Researcher: The target is the putative catalytic core domain of an NTP pyrophosphohydrolase MazG protein from Streptomycetaceae, and the binder is an 85-residue minibinder.
Target sequence: MADRTWEQVDRLRKWLDEEAAEASPADVRLLRVLKIGEEFGEAAEALHGALGANPRKGRSHDWPDVQKELADVIVTAMVALATISPDARHVFDERLDALVDRVLPQSGS
Starting binder sequence: SSRERLIAEIKSIADSMERRSKKVKGDNELYPGLSDDEILAAAEAAAANGDDPGDPDTVDLYILAWFISYRNFLLALIEELEAQL

Co-folded model of the target and the binder:
Amino acid sequence: MADRTWEQVDRLRKWLDEEAAEASPADVRLLRVLKIGEEFGEAAEALHGALGANPRKGRSHDWPDVQKELADVIVTAMVALATISPDARHVFDERLDALVDRVLPQSGS
Amino acid sequence: SSRERLIAEIKSIADSMERRSKKVKGDNELYPGLSDDEILAAAEAAAANGDDPGDPDTVDLYILAWFISYRNFLLALIEELEAQL
């Protein structure tokens, strides 16, 4: 998951940068962060469908659909982070370590 | 211009939120007659009252509130960006 995942995310970011070559870096950063909200909307829709929230319609989605949309949220956020940060893996790893240290009571035991 | 293309992309996201909210609203018998502001107020009240988050109507309400809130944020951002042109 670690090194190859971030390498593939960086390939996606570079491809997207070619598509946005005429846009300013600030505008690109703005759009890529806002896309996370759109992907979350897709995840929320899949969750709604998997729960069968409208009994007249049955289940329009299943839990594999939710899994797919969550993966899309993750990838989109990773692309946004890689757009903003020259070392997105390090930023991510430091935030994960900080969270683990804060919420897991048996650190270092 | 590239700024105008950025605005168009953000409008596309806002349109997506509107389409999703209309779909959920149309699929639920309790909410089709409520305005966006009424949906937002109902979601705030449900959270304050501790309504059952597993209830299908409460789930729909929270999802609608998210789509409406994010769309409203994007529309406000679009206005700000357009004022800079």
């Amino acid at each position: 998951m670690a090194d190859r995942t971030w390498e593939q995310v960086d390939r996606l970011r570079k491809w997207l940068d070619e598509e946005a070559a005429e846009a300013s870096p600030a505008d690109v950063r703005l759009l890529r962060v806002l896309k996370i909200g759109e992907e979350f909307g897709e995840a929320a829709e899949a969750l709604h469908g998997a729960l069968g929230a409208n009994p007249r319609k049955g289940r329009s989605h299943d839990w594999p659909d939710v899994q797919k949309e969550l993966a899309d949220v993750i990838v989109t956020a990773m692309v946004a982070l890689a757009t903003i940060s020259p070392d997105a893996r390090h930023v991510f790893d430091e935030r994960l370590d900080a969270l683990v240290d804060r919420v897991l009571p048996q650190s270092g035991s | 211009s590239s700024r105008e293309r950025l605005i168009a992309e953000i409008k596309s996201i806002a349109d997506s939120m509107e389409r999703r909210s209309k779909k959920v609203k149309g699929d639920n018998e309790l909410y089709p007659g409520l305005s966006d502001d009424e949906i937002l107020a109902a979601a705030e009240a449900a959270a304050a009252n501790g309504d059952d988050p597993g209830d299908p109507d409460t789930v729909d309400l929270y999802i609608l509130a998210w789509f409406i809130s994010y769309r409203n944020f994007l529309l406000a951002l679009i206005e700000e960006l357009e004022a800079q042109l």
Structures and binding effects alike are computed, not measured; each verdict reflects how a structure prediction model scored the interface. The first variant carries D to A at position 27. The binder's D27, on helix 1, lies against target N54 and K57, and its backbone hydrogen-bonds to N54. Is the mutation predicted to be harmful or helpful?

Modeller: Harmful, apparently, by prediction. A27 has no confidently modelled placement. Alanine's side chain is probably too short to replace the aspartate's contacts. The starting sequence remains the working design.

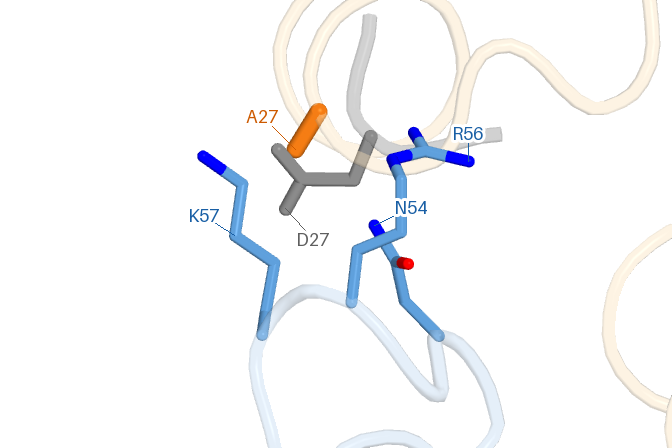
Close-up of D to A at position 27, laid onto the earlier design's pose, with the old side chain in gray, the new one in orange and target residues N54, R56 and K57 in blue. Throughout, dashed lines are the polar contacts of just the one model drawn; a bond that most other predictions lack is treated as absent in the text.

Researcher: The next variant combines four mutations: S to A at position 2, E to S at position 29, D to K at position 60 and W to F at position 66. S2 sits loosely near target E22, A23, S24 and D27. E29, in a loop, forms a salt bridge with target R56. On helix 3, D60 hydrogen-bonds to target H48, and W66 rests on target F40. Good or bad for predicted binding?

Modeller: Good, according to the model, so all four go into the working design. A2 now sits against E22 and A23, K60 lies along H48, and F66 keeps the contact with F40. S29 has no steady target contact, so the salt bridge is gone. The gain belongs to the set; nothing here separates the four.

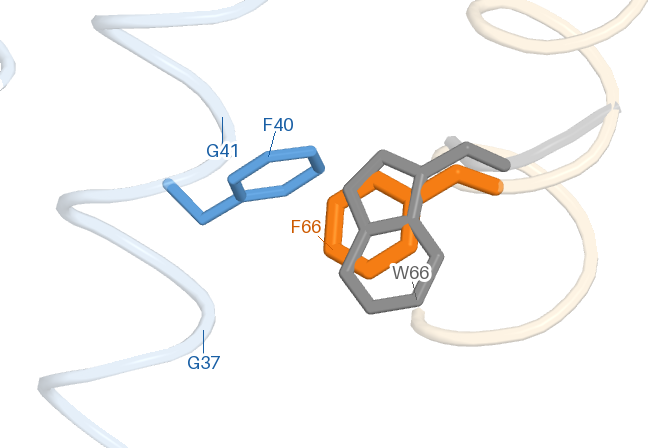
Close-up of W to F at position 66, with target residues G37, F40 and G41.

Researcher: Back to position 27, now D to F. In the working design, the binder's D27 touches target H48, forms a salt bridge with K57, and hydrogen-bonds to N54 through its backbone. Tell me whether this variant gains or loses predicted affinity for the target.

Modeller: Neither; predicted affinity is about unchanged, and D27 stays. F27 lies against N54 and K57 but gives up the salt bridge, the backbone hydrogen bond and the touch on H48. The larger aromatic surface may make up for the lost polar contacts.

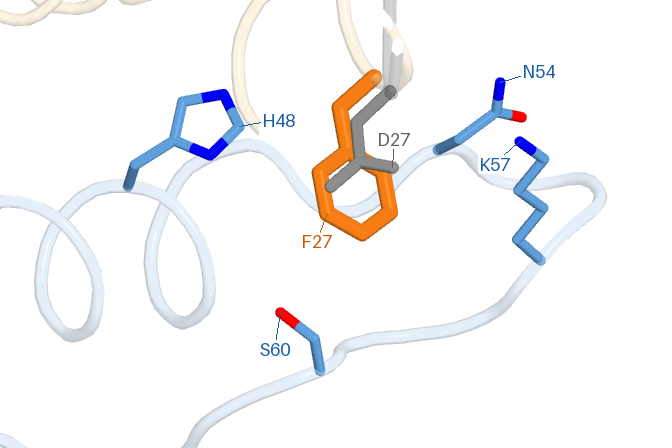
Close-up of D to F at position 27, with target residues H48, N54, K57 and S60.

Researcher: Next is F to K at position 67. F67, on helix 3, sits against target G41 and A44. Could I trouble you to assess whether this turns the design into a better or a worse binder, as predicted?

Modeller: A worse binder, by prediction, so F67 is kept. K67 has no confidently modelled position. A likely reason is that a charged side chain is a poor swap for an aromatic one against small residues such as glycine and alanine.

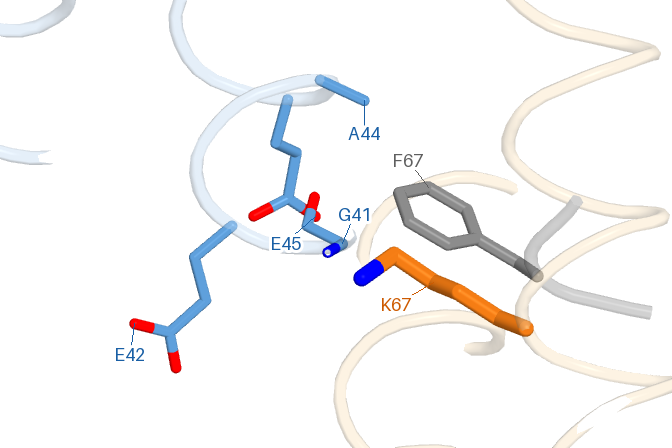
Close-up of F to K at position 67, with target residues G41, E42, A44 and E45.

Researcher: Now V to Y at position 24. V24, on helix 1, touches target H48. Is the mutation harmful or helpful in the predictions?

Modeller: Harmful, apparently, and by a large predicted margin. The working design keeps V24. The model can't place Y24 with confidence, perhaps because tyrosine is too big for a spot that valine fills.

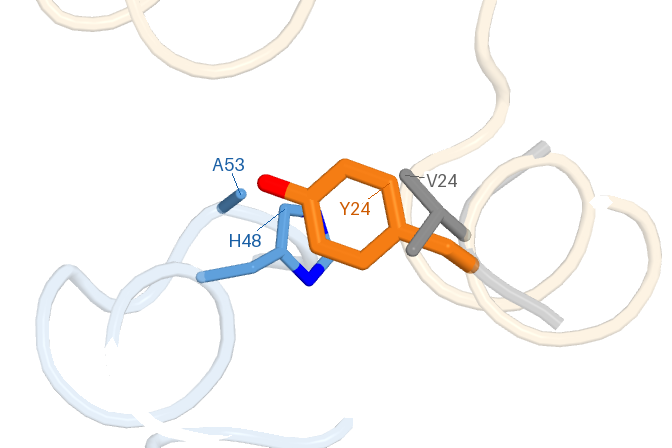
Close-up of V to Y at position 24, laid onto the earlier design's pose, with target residues H48 and A53.

Researcher: Then S to Y at position 21. S21 is on helix 1 and has no steady contact with the target. Good or bad for predicted binding?

Modeller: Good, by the model's reckoning, and Y21 joins the working design. Y21 makes no steady target contact either. Elsewhere, V24 picks up a contact with target E45, while the binder's D27 loses its salt bridge with K57. These contacts don't explain the gain.

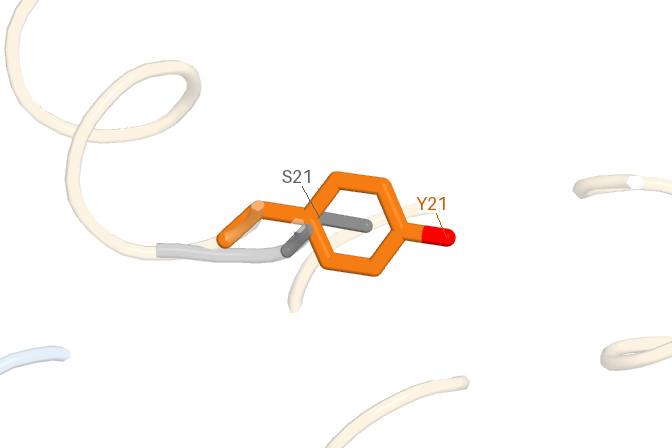
Close-up of S to Y at position 21, where no target residue is close enough to be drawn.

Researcher: Another four-mutation variant: A to I at position 2, M to F at position 17, V to S at position 24 and K to D at position 60. A2 sits loosely by target E22 and A23, M17 touches E38, and V24 touches E45 and H48. K60 lies against H48, L51 and A53, and its side chain hydrogen-bonds to the backbone of G52. Tell me whether this variant gains or loses predicted affinity.

Modeller: It loses affinity, the model suggests, so none of the four is adopted. Yet I2 sits against E22 and A23, F17 reaches E38 and G41, S24 touches E45 and hydrogen-bonds to H48, and D60 hydrogen-bonds to H48 while touching A53. The binder's N28 also gains backbone hydrogen bonds to H48 and N54, and a contact with G49. The contacts don't account for the loss, and it can't be pinned on any one mutation.

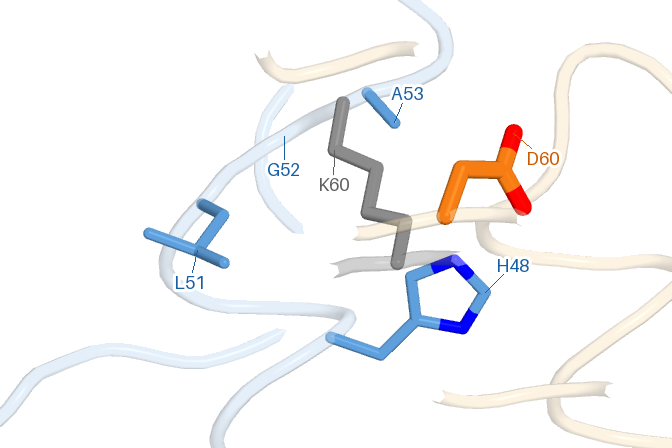
Close-up of K to D at position 60 in the four-mutation variant, with target residues H48, L51, G52 and A53.

Researcher: Consider Y to F at position 31. Y31 is in a loop, without steady target contact. Could I trouble you to assess whether this makes a better or a worse binder, as predicted?

Modeller: Neither; it is expected to stay comparable, and Y31 remains. F31 has no steady target contact either, though the binder's E9 gains a salt bridge with target K35. Removing a hydroxyl that touches nothing on the target probably matters little.

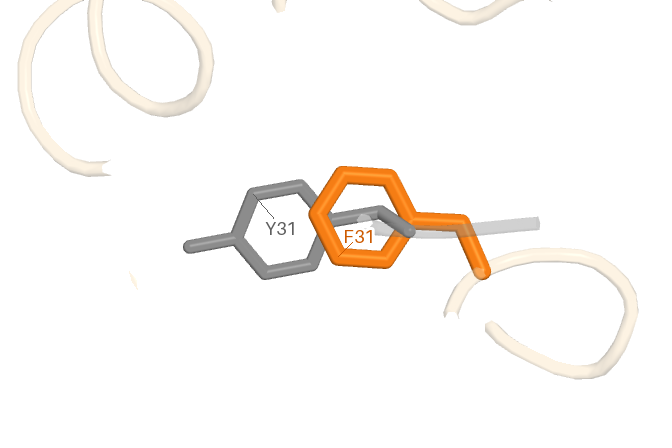
Close-up of Y to F at position 31, where no target residue is close enough to be drawn.

Researcher: R to H at position 20 is next. R20, on helix 1, lies against target G41, E42 and E45 and forms salt bridges with both glutamates. Harmful or helpful, by prediction?

Modeller: Neither, apparently; the predicted change is negligible, and R20 stays. H20 touches the same three residues and hydrogen-bonds to E45. Histidine is also polar, which may be enough beside these acids.

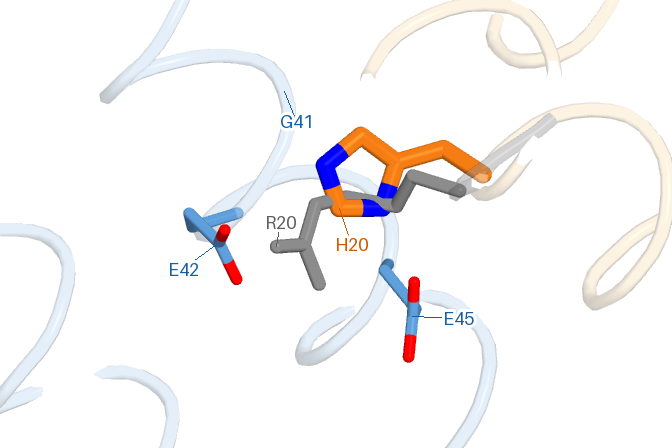
Close-up of R to H at position 20, with target residues G41, E42 and E45.

Researcher: Position 67 again, this time F to R. F67 still sits against target G41 and A44. Good or bad for predicted binding?

Modeller: Bad, and the predicted drop is large. F67 stays. R67, like K67, gets no confident placement. Both variants suggest that a long, positively charged side chain doesn't suit this contact.

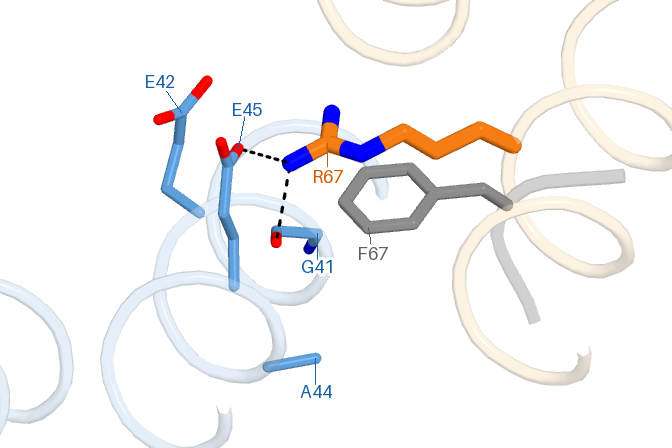
Close-up of F to R at position 67, with target residues G41, E42, A44 and E45.

Researcher: Now L to F at position 6. L6, on helix 1, touches target D27. Tell me whether this variant gains or loses predicted affinity.

Modeller: Neither; the model sees affinity as about unchanged, so L6 is retained. F6 reaches L30 and L31 as well as D27, and the binder's R3 also comes to rest on D27. Both side chains are nonpolar, which may be why the swap is tolerated, but the added contacts bring no predicted gain.

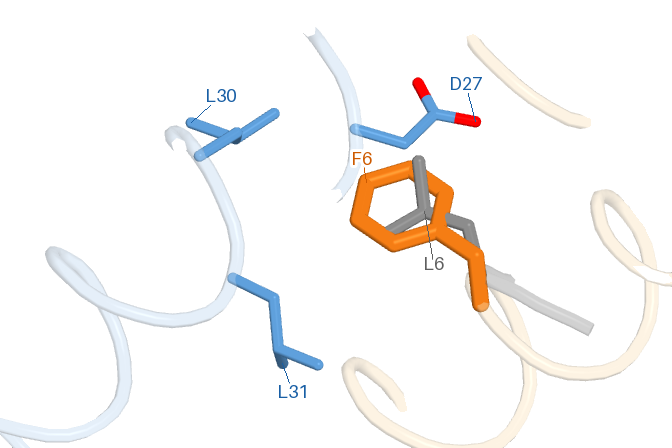
Close-up of L to F at position 6, with target residues D27, L30 and L31.

Researcher: S to T at position 16 is a small change. S16, on helix 1, hydrogen-bonds to target E38. Could I trouble you to assess whether it turns the design into a better or a worse binder, as predicted?

Modeller: A worse binder, by prediction; S16 is kept. T16 still touches E38 but loses the hydrogen bond, and neighbouring M17 loses its own contact with E38. Threonine's slightly greater bulk may disturb a close fit here.

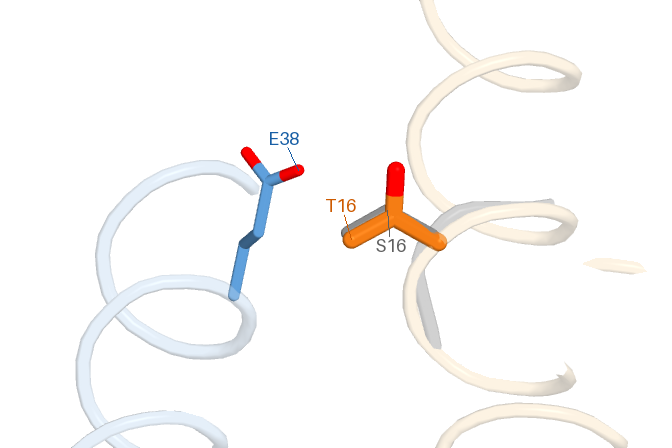
Close-up of S to T at position 16, with target residue E38.

Researcher: Consider K to Y at position 60. K60 lies against target H48, L51 and A53, with its side chain hydrogen-bonded to the backbone of G52. Is the mutation harmful or helpful in the predictions?

Modeller: Neither, apparently; the predicted effect is about nil, and K60 stays. Y60 keeps only the contact with H48. Tyrosine's aromatic ring against histidine may offset what lysine's other contacts gave.

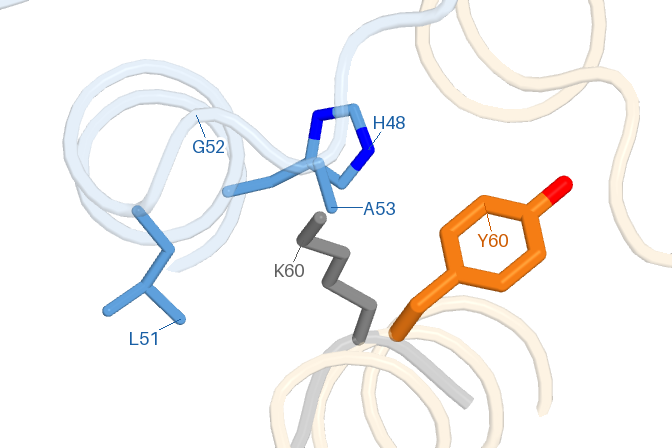
Close-up of K to Y at position 60, with target residues H48, L51, G52 and A53.

Researcher: The next variant has four mutations: R to E at position 3, E to Y at position 9, P to I at position 56 and L to F at position 77. R3 forms a salt bridge with target D27, E9 touches L31, P56 grazes L51, and L77 sits against L30 and L34. Good or bad for predicted binding?

Modeller: Bad, with a large predicted loss, and none of the four is taken up. E3 has no steady target contact, while Y9, I56 and F77 keep the contacts of the residues they replace. The binder's I13 also loses its contact with K35. Placing a negative charge near target D27 is a plausible contributor, but the variant doesn't isolate it.

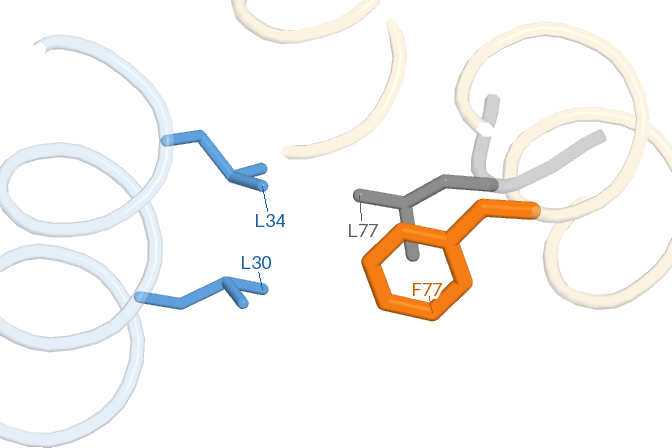
Close-up of L to F at position 77 in the four-mutation variant, with target residues L30 and L34.

Researcher: Position 9 alone, then: E to W. E9, on helix 1, touches target L31. Tell me whether this variant gains or loses predicted affinity.

Modeller: It loses affinity, by prediction, so E9 stays. W9 touches L31 just as E9 does, so the contacts don't explain the loss.

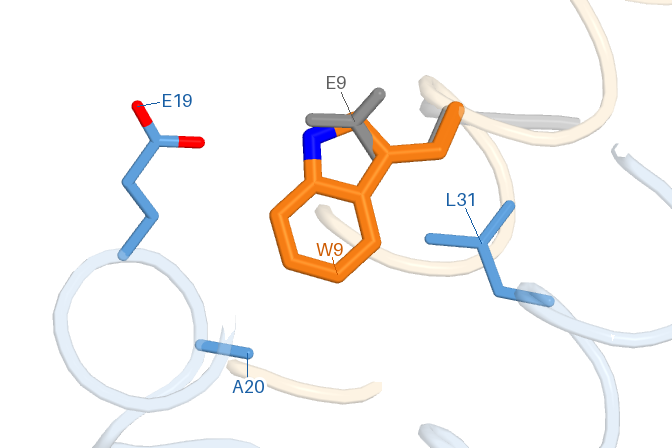
Close-up of E to W at position 9, with target residues E19, A20 and L31.

Researcher: Now K to D at position 60, by itself. K60 touches target H48, L51 and A53, and its side chain hydrogen-bonds to the backbone of G52. Could I trouble you to assess whether this makes a better or a worse binder, as predicted?

Modeller: A better binder, with a large predicted gain, and D60 enters the working design. D60 hydrogen-bonds to H48 and rests against it. The binder's D27 also gains a hydrogen bond and contact with H48, plus a backbone hydrogen bond to N54. In exchange, K23's salt bridge and V24's contact with E45 are lost. A short, acidic side chain probably suits the polar histidine better than lysine does.

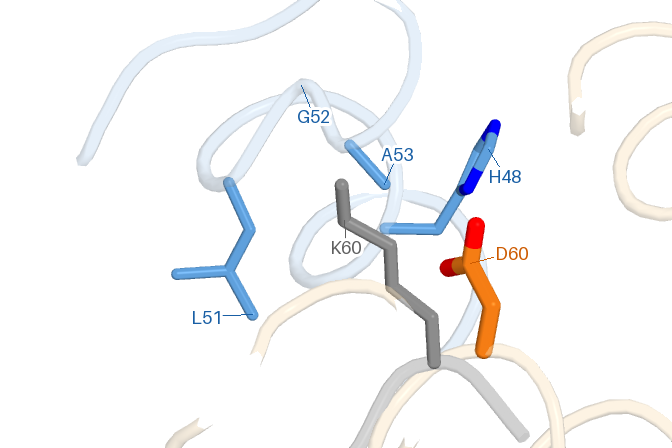
Close-up of K to D at position 60 on its own, with target residues H48, L51, G52 and A53.

Researcher: Which design is the overall best, and how does it differ from the start?

Modeller: This last one, which is predicted to bind far better than the start. It differs by A2, Y21, S29 and F66; D60 is the starting residue restored.
Final binder sequence: SARERLIAEIKSIADSMERRYKKVKGDNSLYPGLSDDEILAAAEAAAANGDDPGDPDTVDLYILAFFISYRNFLLALIEELEAQL

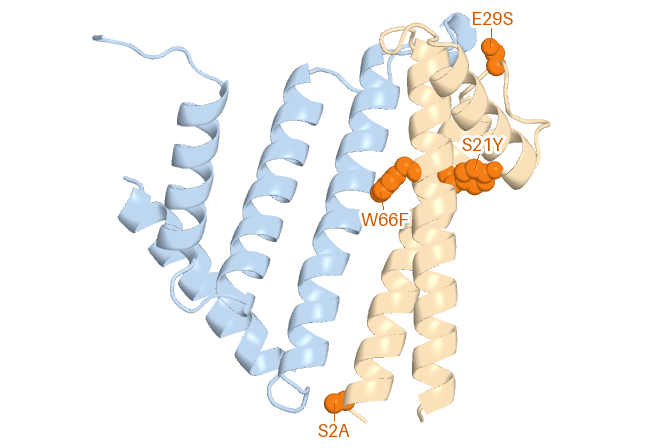
The whole final complex, with the target in pale blue, the binder in pale orange, and the side chains that differ from the start as orange spheres.

Researcher: What does this target want from a binder?

Modeller: The predictions favor a nonpolar strip facing target L30, L31 and L34, supplied by I10, I13, F73, L74 and L77. Position 6 accepts leucine or phenylalanine. F67 should stay aromatic against G41, since lysine and arginine both fare worse there. F66 covers F40, and Y70 hydrogen-bonds to the backbone of L34, though neither was tested alone.

Around the target's acids, they favor positive or polar side chains: R3 by D27, and R20, or histidine, by E42 and E45. Serine is preferred to threonine at position 16, beside E38.

Near H48, a compact valine at position 24 and an aspartate at position 60 look best. Tyrosine at 24 is strongly disfavored. At position 27, aspartate and phenylalanine score alike, while alanine does worse.

They also advise against tryptophan at position 9. Y21 helps for reasons the contacts don't show, and the shares of A2, S29 and F66 in the early gain remain unresolved.